# Single swaps in a nanobody against a Knr4/Smi1-like protein

The target was a Knr4/Smi1-like domain-containing protein from Burkholderiaceae.

Target sequence: MRQFLYNGPLLPDGFRLPADYRRLVSENVLPDIEPWFFLSRDMGATLSYYGAMLQKFPASPLVPFAMVNDQTGYYNDGWVVVACFDGNDRSANPRVCIYDYSQPNRSPWERTYANFTAWLATAEKESARYKRARTENE

Starting nanobody (VHH), numbered sequentially along the chain: EVQLVESGGGLVQPGRSLTLSCAASGFISSFFVLGWYRQAPGKQRELVAAIVVTTPVYADSVKGRFTISRDNAKNSIYLQMNSLRPEDTALYYCAAWRSDTTDPYWGQGTQVTVSS

All structures and effects on binding described here were computed by a prediction model rather than measured in a laboratory.

## Mutant 1: V33→Q

Following V33→Q in CDR1, the complex showed impaired predicted binding. Valine had grazed target L47, S48 and G51, whereas the glutamine mutant could not be placed reliably. A polar amide may be poorly suited to this largely nonpolar patch. The starting design remained the current lead.

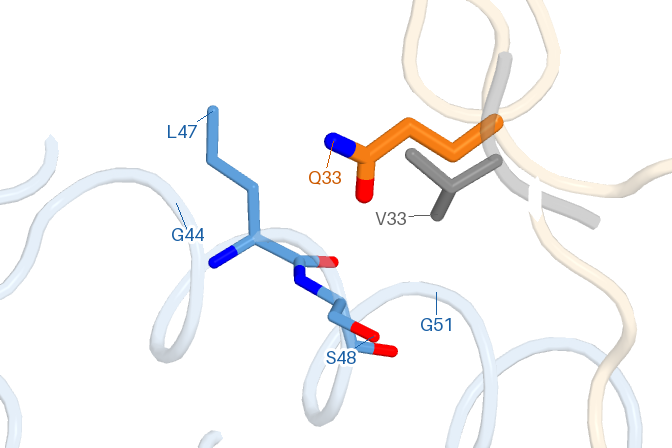
V33→Q, with the old side chain in gray, the new one in orange, and target G44, L47, S48 and G51 in blue. Dashes in these pictures mark polar contacts in a single prediction; the text follows the consensus of the predictions, so the two can differ.

## Mutant 2: T101→P

The CDR3 mutant T101→P was predicted to be strongly affinity-enhancing and became the current lead. Threonine had made no persistent contact, but proline rested against the target helix at S48, Y49 and A52, and binder V57 also reached target F4. The ring probably supplied a compact nonpolar surface while restraining the loop in a suitable shape.

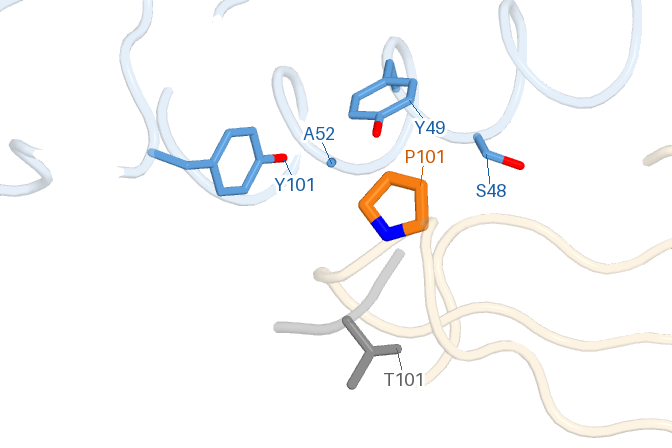
T101→P beside target S48, Y49, A52 and Y101, with the old binder overlaid on the new pose.

## Mutant 3: F32→R

F32→R in CDR1 was expected to lower affinity for the target and was not kept. Phenylalanine had lain against target G51, L54 and Q55, and arginine retained only G51 and Q55. A flexible, charged chain probably covered the helix less well than a flat ring.

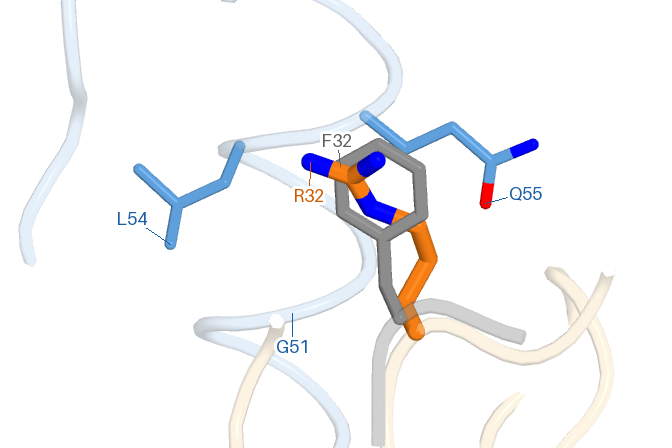
F32→R beside target G51, L54 and Q55.

## Mutant 4: V57→W

Relative to the current lead, the CDR2 mutant V57→W was predicted to bind worse and was set aside. Tryptophan kept valine's contacts with target F4, L10 and M43 but lost L47. Despite gains elsewhere, binder F32, T55 and D60 parted from target L54, P9 and R2, respectively, suggesting that the bulky ring shifted the interface.

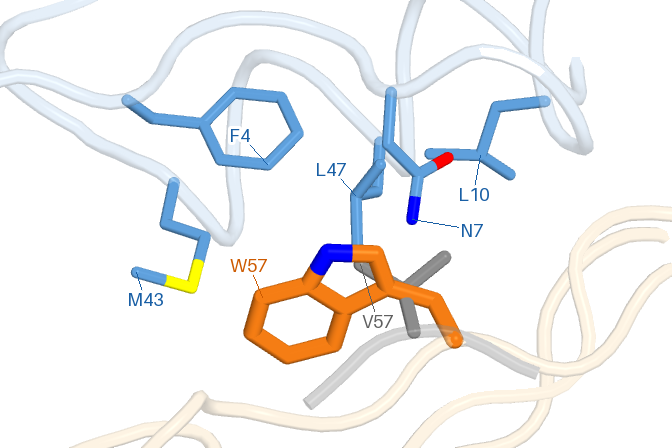
V57→W among target F4, N7, L10, M43 and L47.

## Mutant 5: P101→S

After P101→S in CDR3, modelled binding weakened, so proline stayed. Serine held none of the ring's contacts with target S48, Y49 and A52, although binder T102 picked up Y49. The small polar residue presumably offered less packing surface and less backbone restraint.

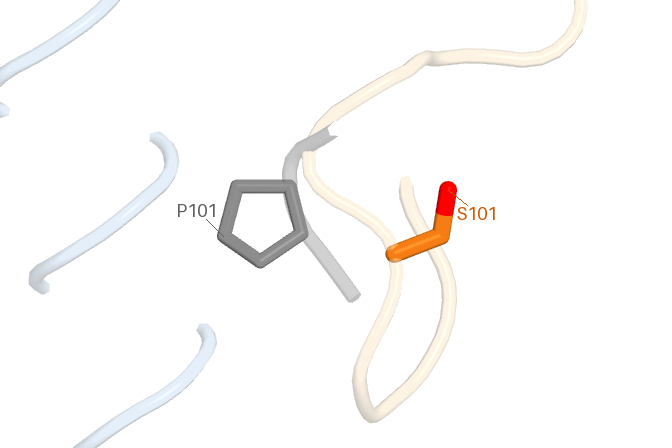
P101→S, with the old binder overlaid on the new pose and no target residue near enough to draw.

## Mutant 6: V33→I

The CDR1 mutant V33→I was computed to be affinity-lowering and was dropped. Isoleucine pressed against target L47, S48 and G51, which valine had only brushed, but binder F32 lost its contact with G51. A larger β-branched side chain may have crowded its aromatic neighbour.

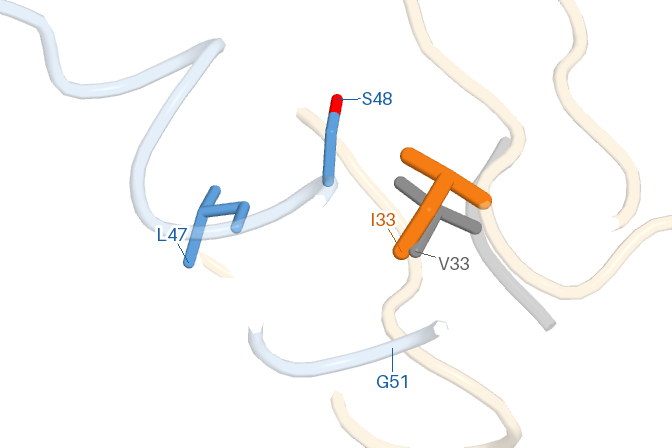
V33→I beside target L47, S48 and G51.

## Mutant 7: F32→S

F32→S in CDR1 was expected to reduce affinity and was not retained. Serine preserved the contacts with target G51 and Q55 but not L54. Binder V53 took up L54 and binder P101 reached target Y101, apparently without making up for the missing ring.

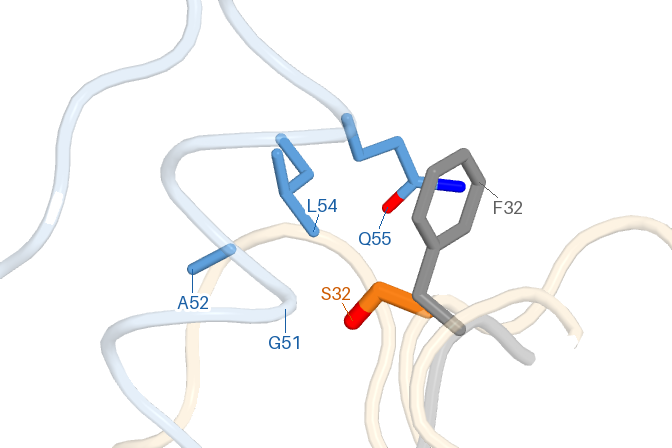
F32→S beside target G51, A52, L54 and Q55.

## Mutant 8: R98→K

The CDR3 mutant R98→K was predicted to bind better than the current lead and replaced it. Arginine had only skimmed target Q55, whereas K98 formed a backbone hydrogen bond with it. Binder P101 gained a backbone hydrogen bond to target S48 and binder V53 met target L54, while binder D60 left target R2. Since the charge was conserved and the new bonds involved backbone, lysine probably acted by letting the loop settle differently.

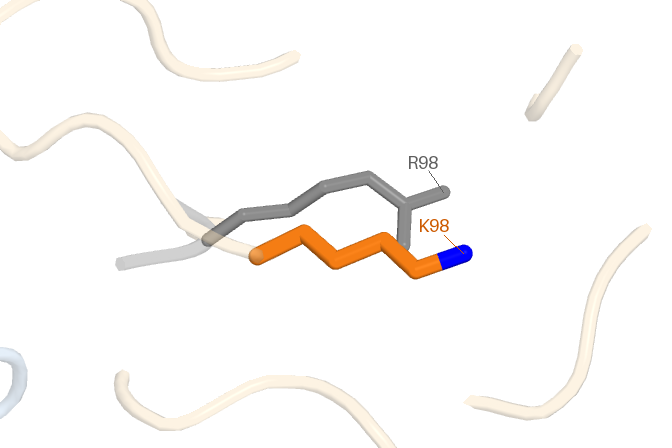
R98→K, with no target residue near enough to draw.

## Mutant 9: F32→Y

Following F32→Y in CDR1, predicted binding was essentially unchanged, and phenylalanine was kept. Both rings lay against target S48, G51, A52 and Q55, although binder P101 lost A52 in the mutant. The aromatic face seemed to be what mattered, with the hydroxyl adding little.

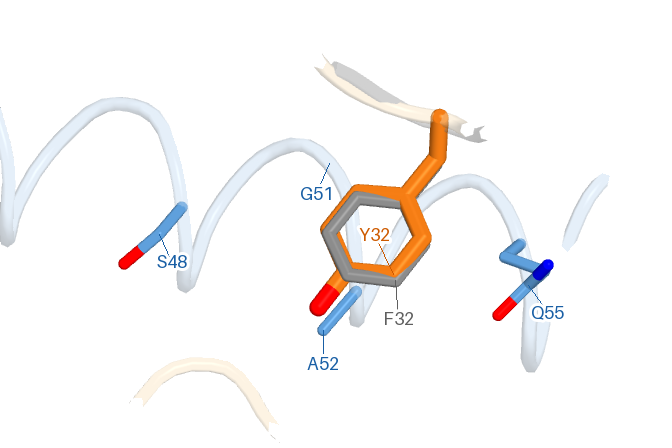
F32→Y beside target S48, G51, A52 and Q55.

## Mutant 10: A50→W

The CDR2 mutant A50→W was predicted to be severely affinity-lowering and was discarded. Alanine had lightly touched target L47, and with tryptophan no dependable binding arrangement emerged. There was probably too little room for an indole ring, though the uncertain structure could not confirm this.

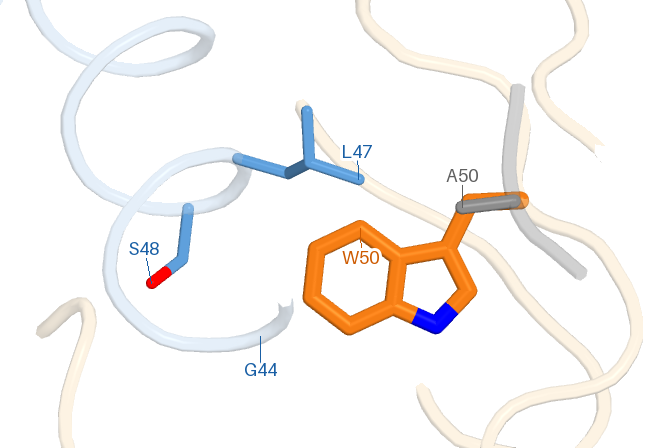
A50→W near target G44, L47 and S48.

## Mutant 11: T55→V

T55→V in CDR2 was expected to leave affinity roughly intact, and the current lead stood. The similarly shaped residues both sat against target P9 and L10, suggesting that the hydroxyl was dispensable. Elsewhere, binder D60 regained target R2 while binder V53 lost target L54.

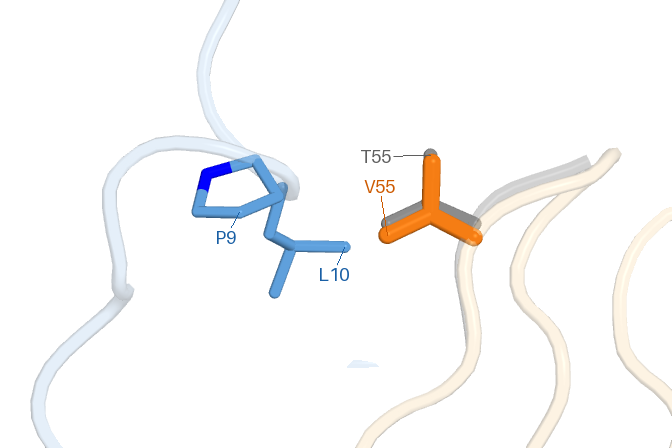
T55→V beside target P9 and L10.

## Mutant 12: V33→M

Compared with the current lead, the CDR1 mutant V33→M was predicted to bind better and was carried forward. Valine's glancing contacts with target L47, S48 and G51 gave way to firmer packing against L47 and S48, and binder D60 recovered target R2. Nonpolar and unbranched, methionine plausibly filled the space without glutamine's polarity or isoleucine's crowding.

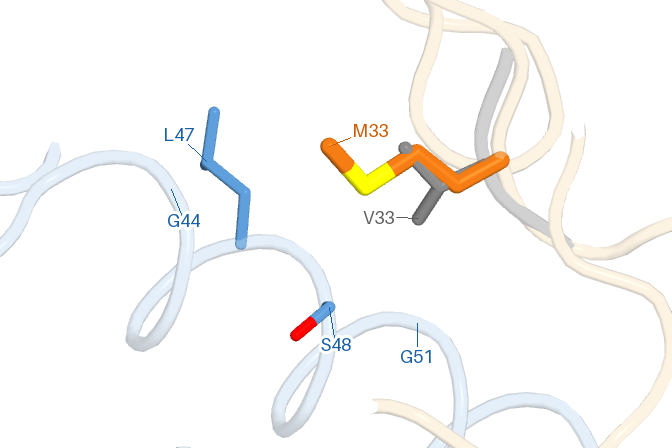
V33→M beside target G44, L47, S48 and G51.

## Mutant 13: W97→H

With W97→H in CDR3, the modelled complex showed impaired binding, so tryptophan stayed. The indole had leaned on target S48, which histidine scarcely reached, and binder P101 lost its backbone hydrogen bond to that serine. The larger ring may have both covered the helix and braced the loop.

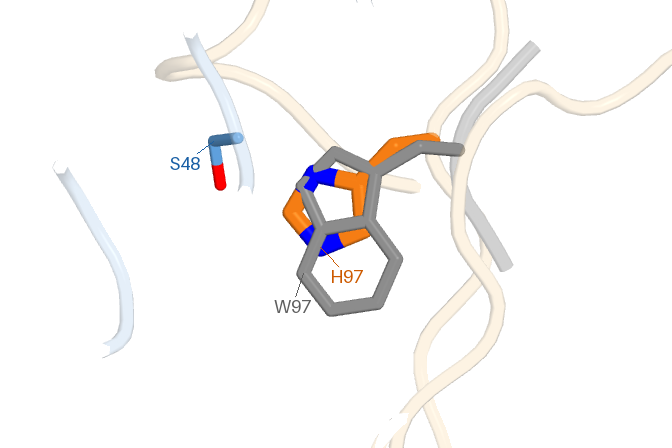
W97→H beside target S48.

## Mutant 14: K98→N

The CDR3 mutant K98→N was computed to be broadly affinity-preserving and did not displace the current lead. Asparagine maintained lysine's backbone hydrogen bond to target Q55, consistent with main-chain placement mattering more here than positive charge.

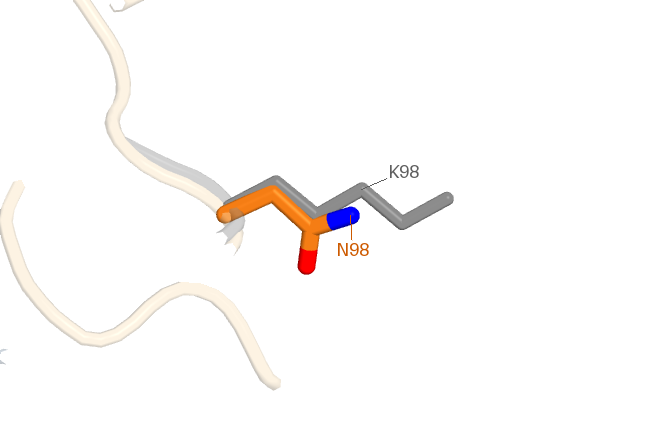
K98→N, with no target residue near enough to draw.

## Mutant 15: D100→P

D100→P in CDR3 was expected to lower affinity sharply and was rejected. Aspartate had lacked a lasting contact, while proline met target Y49 and A52, and binder P101 added target V80 and Y101. However, binder K98 lost its hydrogen bond to target Q55, and binder T55 and D60 left target P9 and R2. Consecutive prolines may have forced a loop shape that gained local packing at the expense of the wider interface.

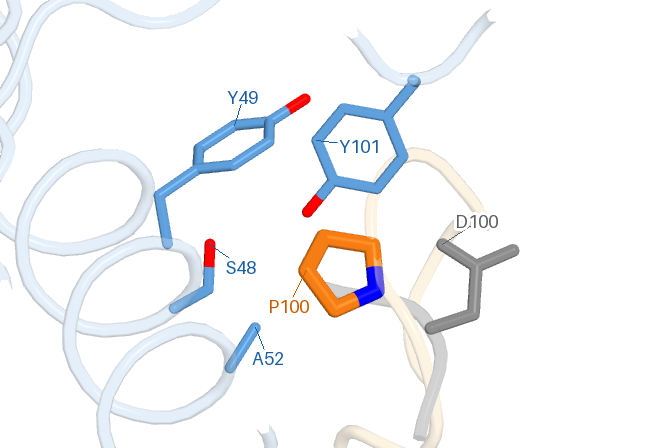
D100→P near target S48, Y49, A52 and Y101.

## Mutant 16: F32→S

Relative to the current lead, now carrying K98 and M33, F32→S was again predicted to bind worse and was not adopted. Serine kept target G51 and Q55 but gave up S48 and A52. New contacts elsewhere, including backbone hydrogen bonds from binder S30 and S99, apparently did not offset losing the ring, binder T55's contact with target P9 and binder D60's salt bridge with target R2.

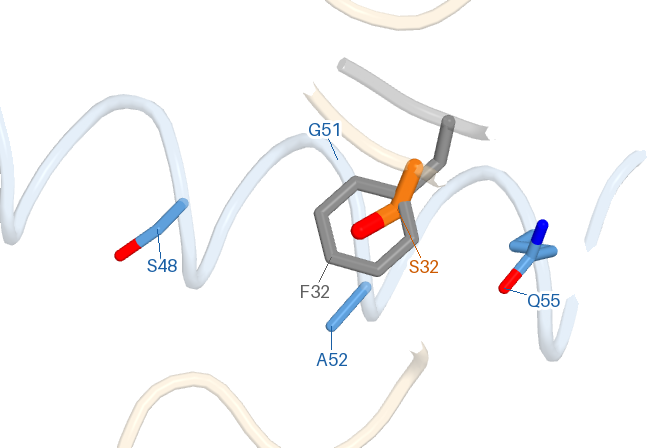
F32→S beside target S48, G51, A52 and Q55.

## Mutant 17: P101→G

Following P101→G in CDR3, predicted binding was greatly impaired, and proline was retained. Glycine lost the packing against target S48, Y49 and A52 and the backbone hydrogen bond to S48, from which binder F32 also withdrew. A new salt bridge from binder D100 to target K56 and a contact from binder T102 to target Y49 did not compensate. Glycine probably left the loop too mobile, with no side chain to seat it.

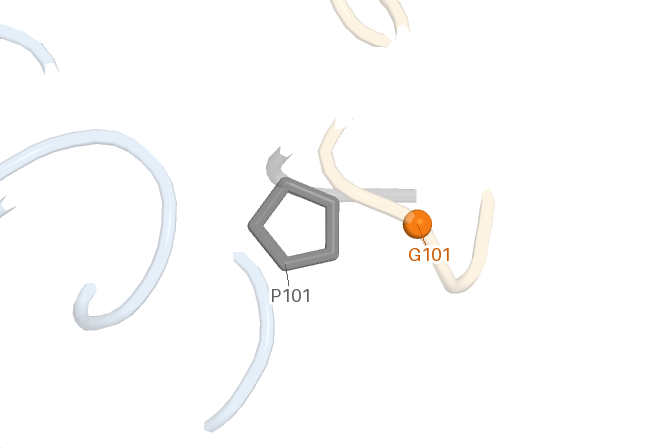
P101→G, with the old binder overlaid on the new pose and no target residue near enough to draw.

## Mutant 18: T55→V

The CDR2 swap T55→V, repeated with M33 present, was again predicted to be roughly affinity-preserving, and threonine stayed. Contacts with target P9 and L10 persisted, suggesting that shape counted for more than polarity here.

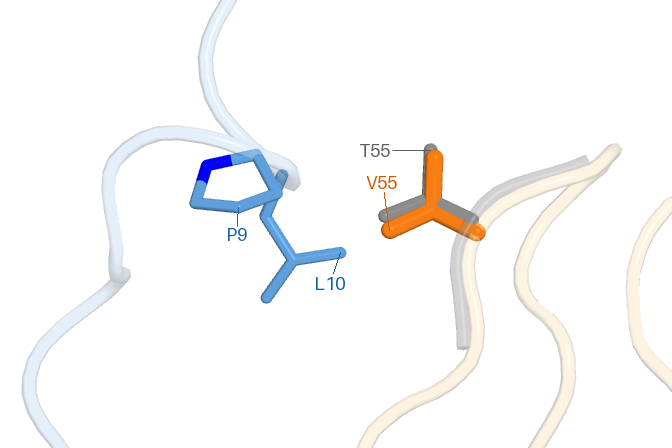
T55→V next to target P9 and L10.

## The design with V33→M, R98→K and T101→P

The best design overall was mutant 12, which carried these three swaps. It had a confidently modelled interface and was predicted to bind far better than the starting nanobody.

Final sequence: EVQLVESGGGLVQPGRSLTLSCAASGFISSFFMLGWYRQAPGKQRELVAAIVVTTPVYADSVKGRFTISRDNAKNSIYLQMNSLRPEDTALYYCAAWKSDPTDPYWGQGTQVTVSS

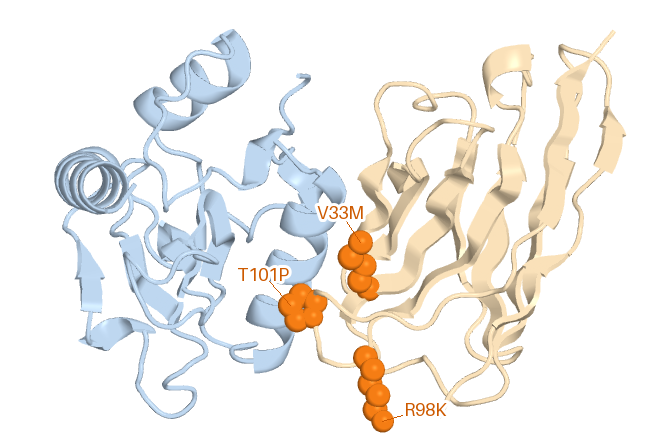
The whole final complex, with the target in pale blue, the binder in pale orange and the side chains changed from the start as orange spheres.

## What the predictions favored

The predictions favored close, mostly nonpolar coverage of the target helix from L47 to Q55. On the binder, this meant an aromatic ring at 32, flexible methionine at 33, tryptophan at 97 and proline at 101. Lysine and asparagine at 98 both supported a backbone hydrogen bond to target Q55.

Alongside, compact CDR2 residues suited the patch around target F4, P9, L10 and M43, with valine at 57 and either threonine or valine at 55. Binder L47, V52 and V53 added packing and D60 paired with target R2, but none of these was varied.

The predictions disfavored tryptophan at binder positions 50 and 57, glutamine or isoleucine at 33, loss of the ring at 32, a smaller ring at 97, serine or glycine at 101, and a second proline at 100. Extra local contact was no advantage when it came with disruption of the surrounding fit.